Client: What surface does the binder cover on this target, a DUF503 domain-containing protein from Planctomycetota?

Target: MVIGVLQVELVVDGSTSLKDKRRVVKSLKDRLHREHQVSVAEVGMQDSMTTAVLGIVMAASDVKYAQGAMDKLVDKIMAGRGYYVQDHNLELLTGQ

Starting binder: PEWIKRVIRHVLEALEPSIKVKKKMLENSEGLSEEEVEKVFNSLVFAQDLYAITKEFLEALEAQ

Predicted structure:
Amino acid sequence: MVIGVLQVELVVDGSTSLKDKRRVVKSLKDRLHREHQVSVAEVGMQDSMTTAVLGIVMAASDVKYAQGAMDKLVDKIMAGRGYYVQDHNLELLTGQ
Amino acid sequence: PEWIKRVIRHVLEALEPSIKVKKKMLENSEGLSEEEVEKVFNSLVFAQDLYAITKEFLEALEAQ
């Protein structure tokens, strides 16, 4: 078994309130849950009006498949509107 | 790395209440269509499997 672990730092465009940020973040989380076999959680910056940090986990049986699926996930997030990606970290963990 | 463990812990914490809600929805499914029940069931199976696998990896990381 392999798990993919992704952390993404997002800056929400033109946000003037926590409510504005949370709406954009929720929309992204819902799309990711709907379109990918992942679980998404907020892992930091919850009180920032502009910045959010998301953590994302995926499980797969094959490293090559997991790498491809995680690369597509990153591309999807990078292509999203209403925010920009300030930074991301991706790691694959293999069972031993 | 600490960021990996932090992400994993937050994901597990988010999955726990989500799993509980989905179980409750299936127990009280009278207002749901067959399509809605199938979606909730598939979502529950996915969440339970992901939780179990992810927790095993966290335990292995923390045992180092």

Consultant: Mostly a hydrophobic face of beta strands. The binder's first helix lies over the target's Val5, Val43 and Val57, while its second reaches Gln37, Ala59, Ile3 and Leu93. All structures and binding changes here come from computer prediction, not laboratory measurement.

Client: What does the first step, I4N+L15V+T54I, do?

Consultant: It is predicted to impair binding severely. The binder's Ile4 originally rests against the target's Val5, Glu91 and Leu93, with Leu15 at target Ser39 and Thr54 grazing target Val57. The variant cannot be placed reliably, though polar asparagine plausibly suits that greasy patch poorly.

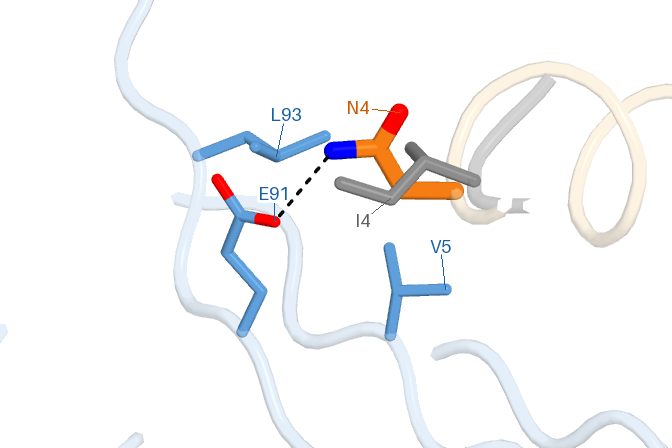
I4N beside target Val5, Glu91 and Leu93, with the old side chain gray, the new one orange and target residues blue. These views use one predicted model apiece and draw its polar contacts as dashes; the text goes by what most predictions agree on, which may be fewer bonds.

Client: And H10F+A14Y+F46Y?

Consultant: Predicted affinity is far lower. Binder Phe10 keeps histidine's contact with target Val43, and Tyr14 reaches target His33. Binder Tyr46 hydrogen-bonds to the target's Gln37 backbone but gives up Val38. Contacts with target Ala59 and Met1 also weaken, so the added bulk may unseat the binder.

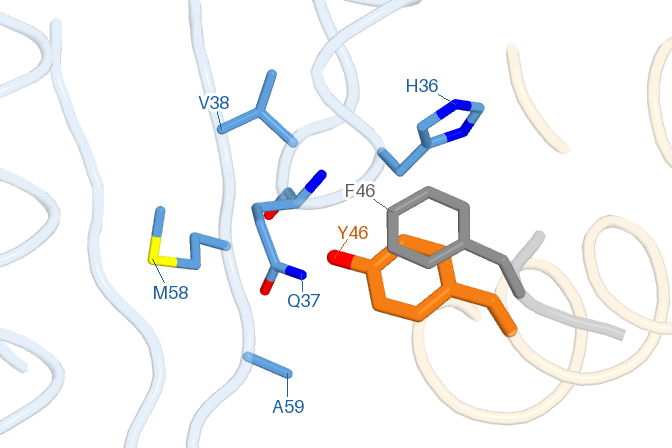
F46Y with target Gln37, Val38 and Met58.

Client: What about I4V+F46M+I53D?

Consultant: This is expected to hurt badly, and no dependable arrangement emerges. Binder positions 4 and 46 get smaller or more flexible side chains, while aspartate replaces the Ile53 that covers target Met1 and Ala59. Burying a charge there is probably costly.

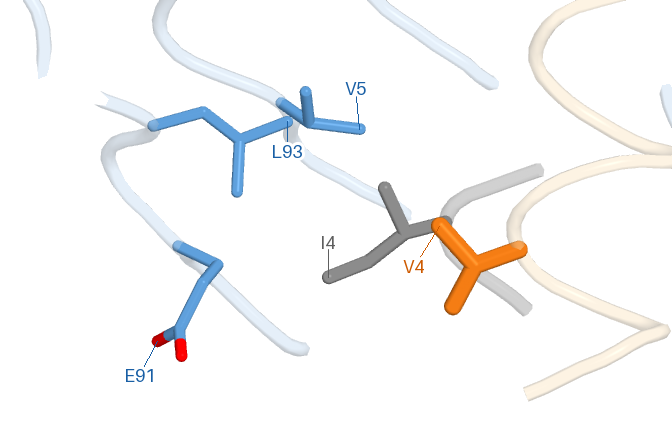
I4V, overlaid on the earlier design's pose, near target Val5, Glu91 and Leu93.

Client: How does L15E+F57L+L61F fare?

Consultant: It is predicted to bind much more weakly. Binder Glu15 adds a hydrogen bond to target Ser39, and Phe61 settles against target Leu93. But where binder Phe57 spans the target's Met1, Ile3 and Leu93 through Gly95, leucine holds only Ile3, a loss that may outweigh those gains.

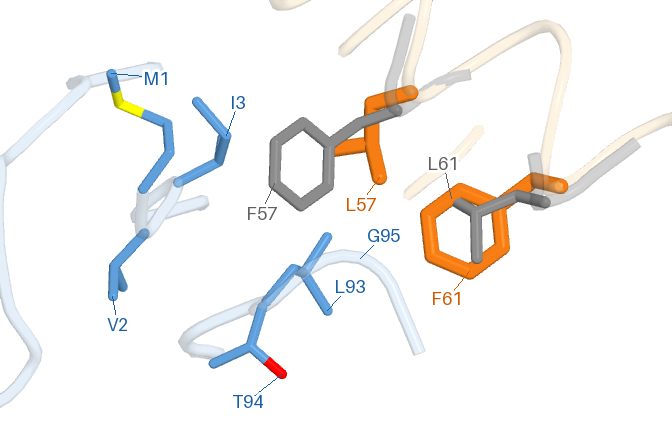
F57L+L61F among target Met1, Ile3 and Leu93.

Client: Suppose we take A14R+L50F+L61I.

Consultant: That is predicted to diminish binding sharply. Binder Phe50 extends leucine's Ser39 contact to target Val57, Met58 and Ala59, although Ile53 loses Ala59, and position 61 still only brushes target Leu93. Binder Arg14 sits near target Lys29, so repulsion between positive charges is a likely contributor.

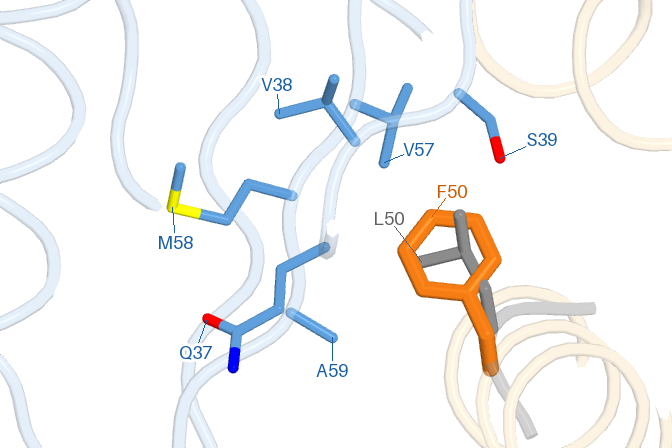
L50F facing target Ser39, Val57, Met58 and Ala59.

Client: What happens with I4F+F46Y?

Consultant: Predicted affinity is again much lower. Binder Phe4 keeps target Val5 and Leu93 but loses Glu91, and Tyr46 again trades target Val38 for the Gln37 backbone bond. Either loss could matter, and that hydrogen bond does not appear to compensate.

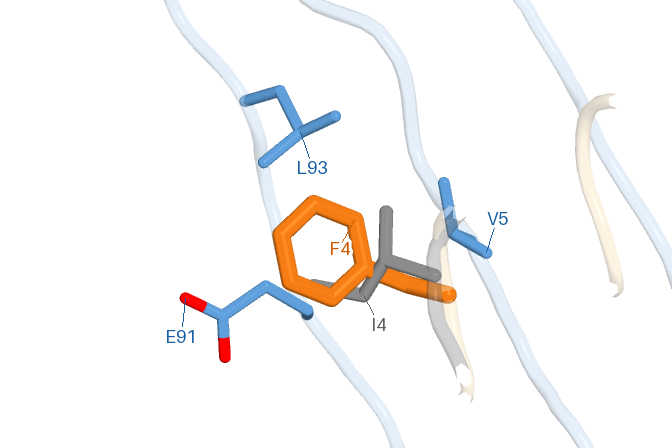
I4F next to target Val5, Glu91 and Leu93.

Client: And H10S+F57M+L61I?

Consultant: It is expected to hurt, clearly but less drastically. Binder Ser10 still meets target Val43, and Ile61 remains at the fringe of target Leu93. Binder Met57 retains target Ile3, Leu93 and Gly95 while missing Met1 and Thr94, so a flexible chain may only partly replace the ring.

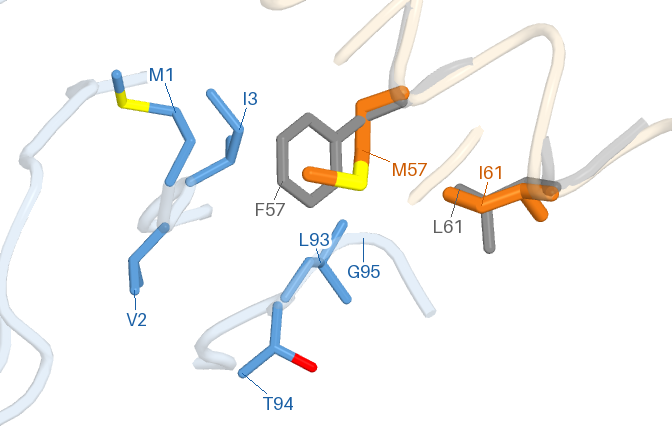
F57M+L61I near target Met1, Ile3, Leu93 and Gly95.

Client: What comes of V11W+L50F+I53W?

Consultant: It is predicted to impair binding heavily, leaving the binder's position uncertain. The original side chains lie against target Val57, Ser39, Met1 and Ala59. A fairly flat sheet probably offers no pockets for such large rings.

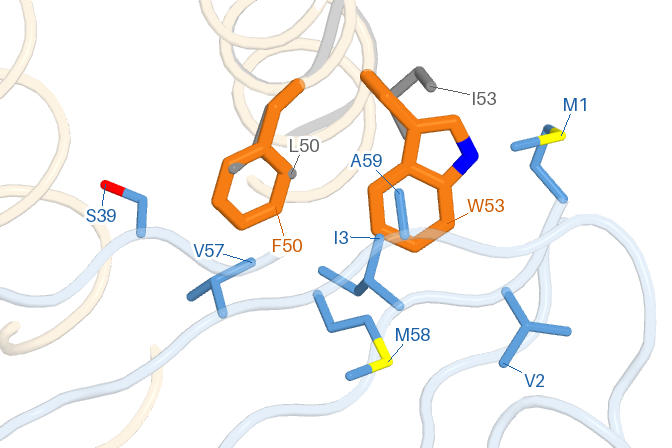
L50F+I53W, overlaid on the earlier design's pose, by target Met1, Ser39 and Ala59.

Client: How about R6H+K24R?

Consultant: Predicted affinity is essentially unchanged, so the starting design remains the running best. Binder His6 lies against target Val43 and hydrogen-bonds to its backbone, where arginine only skims it, yet this brings no evident benefit. Binder position 24 has no lasting target contact either way.

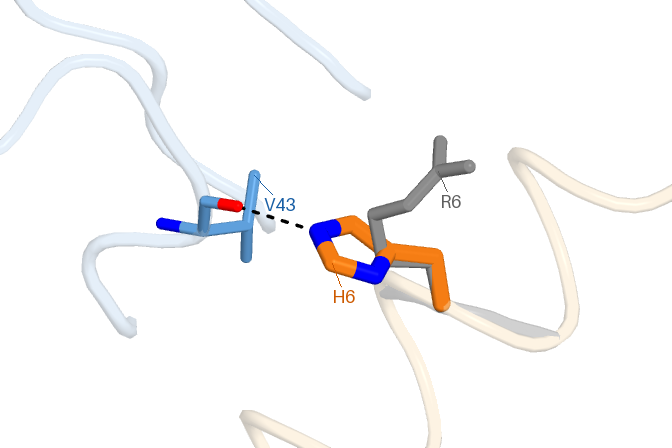
R6H alongside target Val43.

Client: What does V7L+I8M do?

Consultant: The variant is predicted to bind far more weakly, with no trustworthy placement. Binder Val7 nestles among target Val5, Gln7 and Gly55, and Ile8 also touches Val5. Glycine lets a helix approach closely, so longer side chains may push it away.

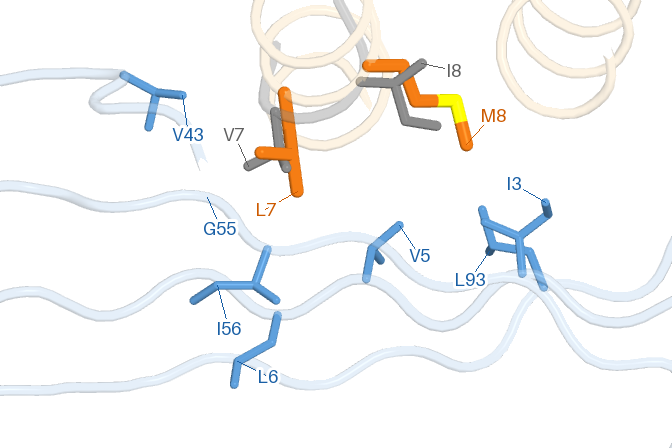
V7L+I8M over target Val5, Val43 and Gly55.

Client: And V11I+L15F+F46L?

Consultant: These are expected to hurt greatly. The binder's original residues meet target Val57, Ser39, and Gln37 with Val38, respectively, but the new contacts cannot be modelled with confidence. Every replacement is hydrophobic, which suggests shape matters too.

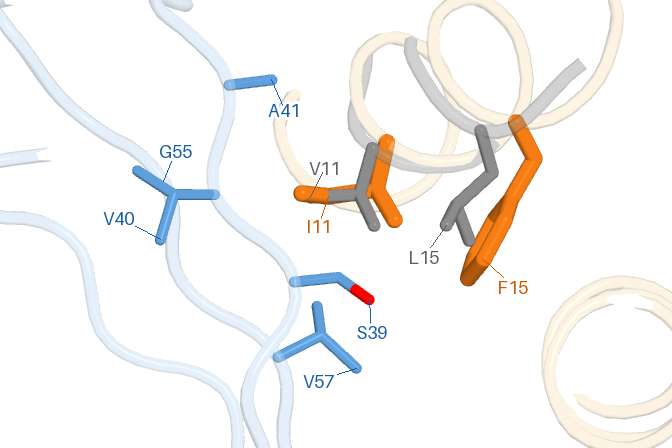
V11I+L15F near target Ser39, Ala41 and Val57.

Client: What of V11L+F46I+L50F?

Consultant: That is predicted to diminish binding steeply, again without a credible complex. Enlarging binder Val11 may crowd target Val57, but removing the ring beside target Val38, or adding one at Ser39, could equally be responsible.

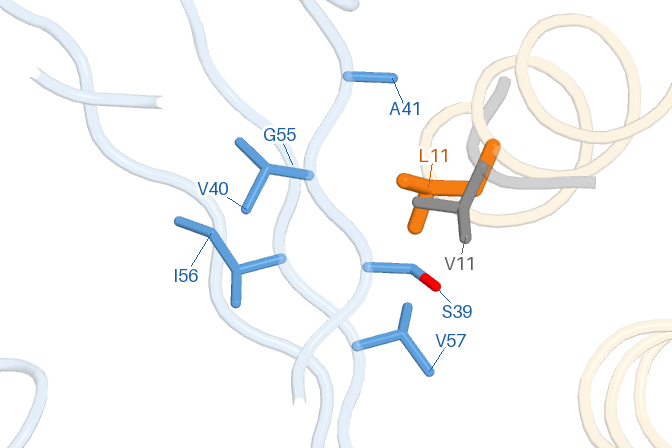
V11L with target Ser39, Gly55 and Val57.

Client: How does A14E+E56S turn out?

Consultant: It is predicted to improve binding and becomes the running best. Binder Ala14 hardly reaches target Val40 and Ala41, whereas Glu14 forms a salt bridge with target Lys29. Binder position 56 has no stable contact before or after. Charge pairing fits the earlier arginine result, though neither change is isolated.

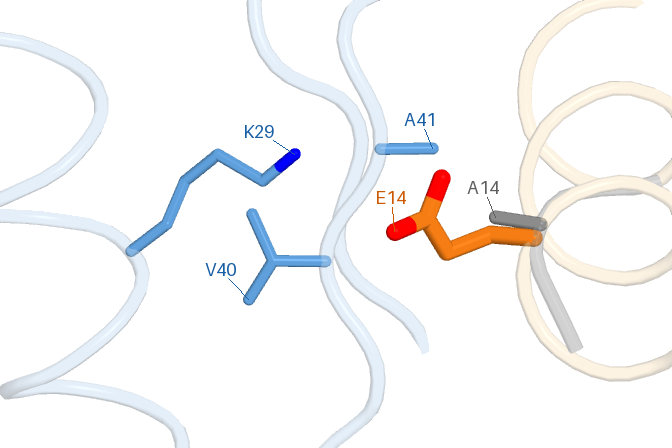
A14E with target Lys29, Val40 and Ala41.

Client: Building on that, what about I8V+F57L?

Consultant: Predicted affinity is far lower than for the running best. Binder Val8 falls short of target Val5, and Leu57 keeps only Ile3 and Leu93 from the ring's broad footprint on the target. Both changes shrink the hydrophobic cover, which probably explains the drop.

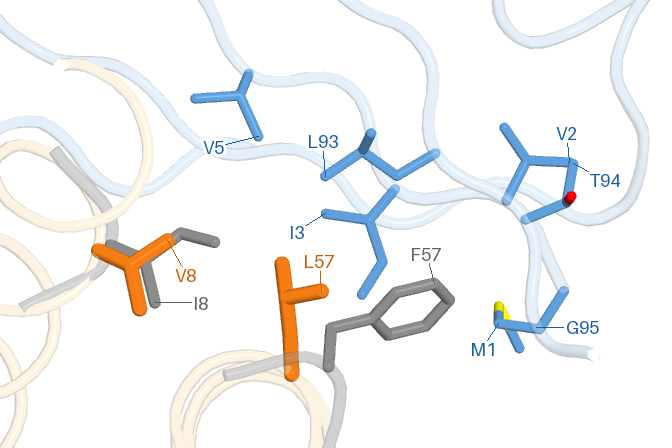
F57L+I8V beside target Ile3, Val5 and Leu93.

Client: And P1S+R6N+P17A?

Consultant: This is predicted to boost binding, and all three changes join the running best. Binder Asn6 hydrogen-bonds to the target's Val43 backbone, replacing the bond that Arg6 makes to target Gln7 in the preceding best design. However, His6 makes a similar bond without benefit, and the salt bridge to target Lys29 disappears, so contacts leave the gain unexplained. Binder positions 1 and 17 make no persistent contact, though removing a helical proline might steady the fold.

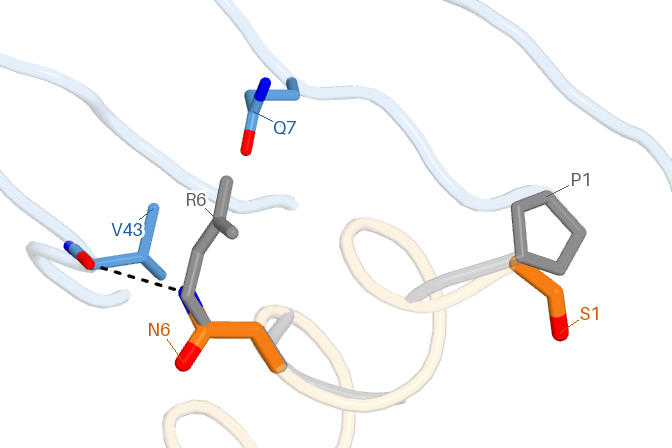
R6N+P1S, shown with target Gln7 and Val43.

Client: What does W3K+L50I+L61I do from there?

Consultant: It is expected to hurt severely, and the docking becomes unreliable. Binder Trp3 spreads across target Val5, Gln7 and Asn89 through Glu91, a surface that slender, charged lysine is unlikely to cover. Reshaping binder Leu50, at target Ser39 and Ala59, may contribute, while Leu61 is marginal to the interface.

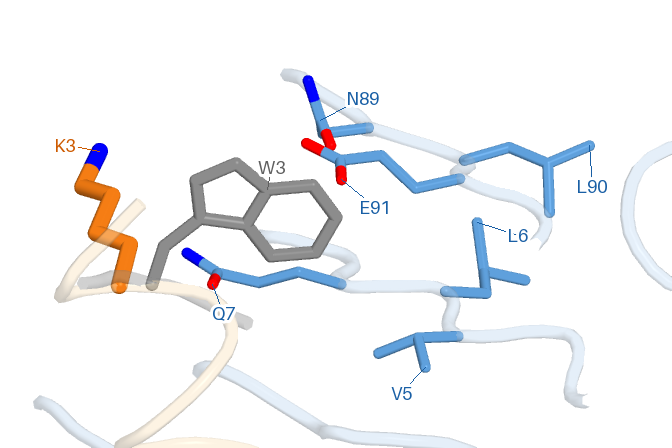
W3K against target Val5, Gln7, Asn89 and Glu91.

Client: And V7D+F46M+F57Q?

Consultant: It is predicted to bind much more weakly. Binder Asp7 hydrogen-bonds to target Gln7 but loses Val5, and Met46 loses target Val38. Binder Gln57 bonds to the target's Gly95 backbone while shedding contacts including Met1 and Val2. Even with the Lys29 salt bridge restored, polar contacts seem a poor exchange for hydrophobic ones.

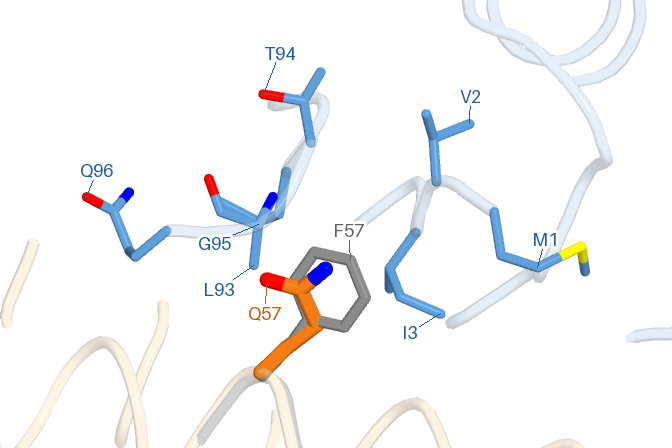
F57Q among target Met1, Ile3, Leu93 and Gly95.

Client: Which design comes out best overall?

Consultant: The one carrying P1S+R6N+A14E+P17A+E56S, whose predicted affinity is far higher than at the start. Its confidently modelled interface keeps the original hydrophobic residues and includes a hydrogen bond from binder Ser56 to target Gln96.

Final binder: SEWIKNVIRHVLEELEASIKVKKKMLENSEGLSEEEVEKVFNSLVFAQDLYAITKSFLEALEAQ

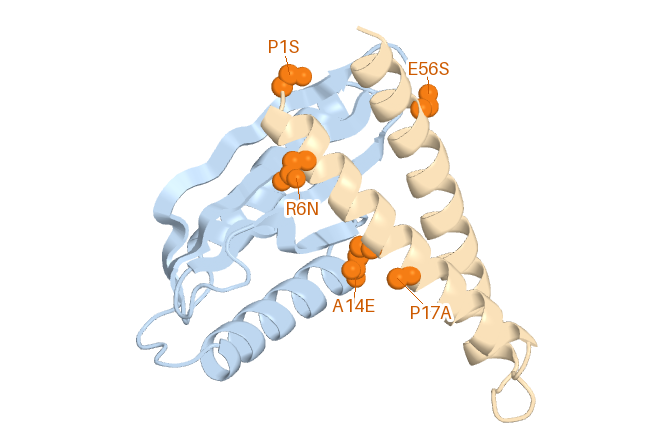
The whole final complex, with the target pale blue, the binder pale orange and changed side chains as orange spheres.

Client: So what does this target want from a binder?

Consultant: The predictions favor closely fitted hydrophobic side chains, although combined changes make individual roles tentative. Broad rings suit binder Trp3 near target Asn89, Phe46 at target Gln37 and Val38, and Phe57 across target Ile3 and Leu93. Between them, the binder's Ile4, Val7 and Ile8 cover target Val5, with compact Val11 over Val57, Leu15 and Leu50 at Ser39, and Ile53 at Met1 and Ala59.

Predicted gains come with changes at the rim and away from the interface: asparagine at binder position 6, serine at 56, removal of the prolines, and glutamate at 14, though its pairing with target Lys29 is intermittent. The predictions argue against a positive charge near that lysine, polar residues in the hydrophobic core, extra bulk over the sheet, and giving up a ring's coverage for a hydrogen bond.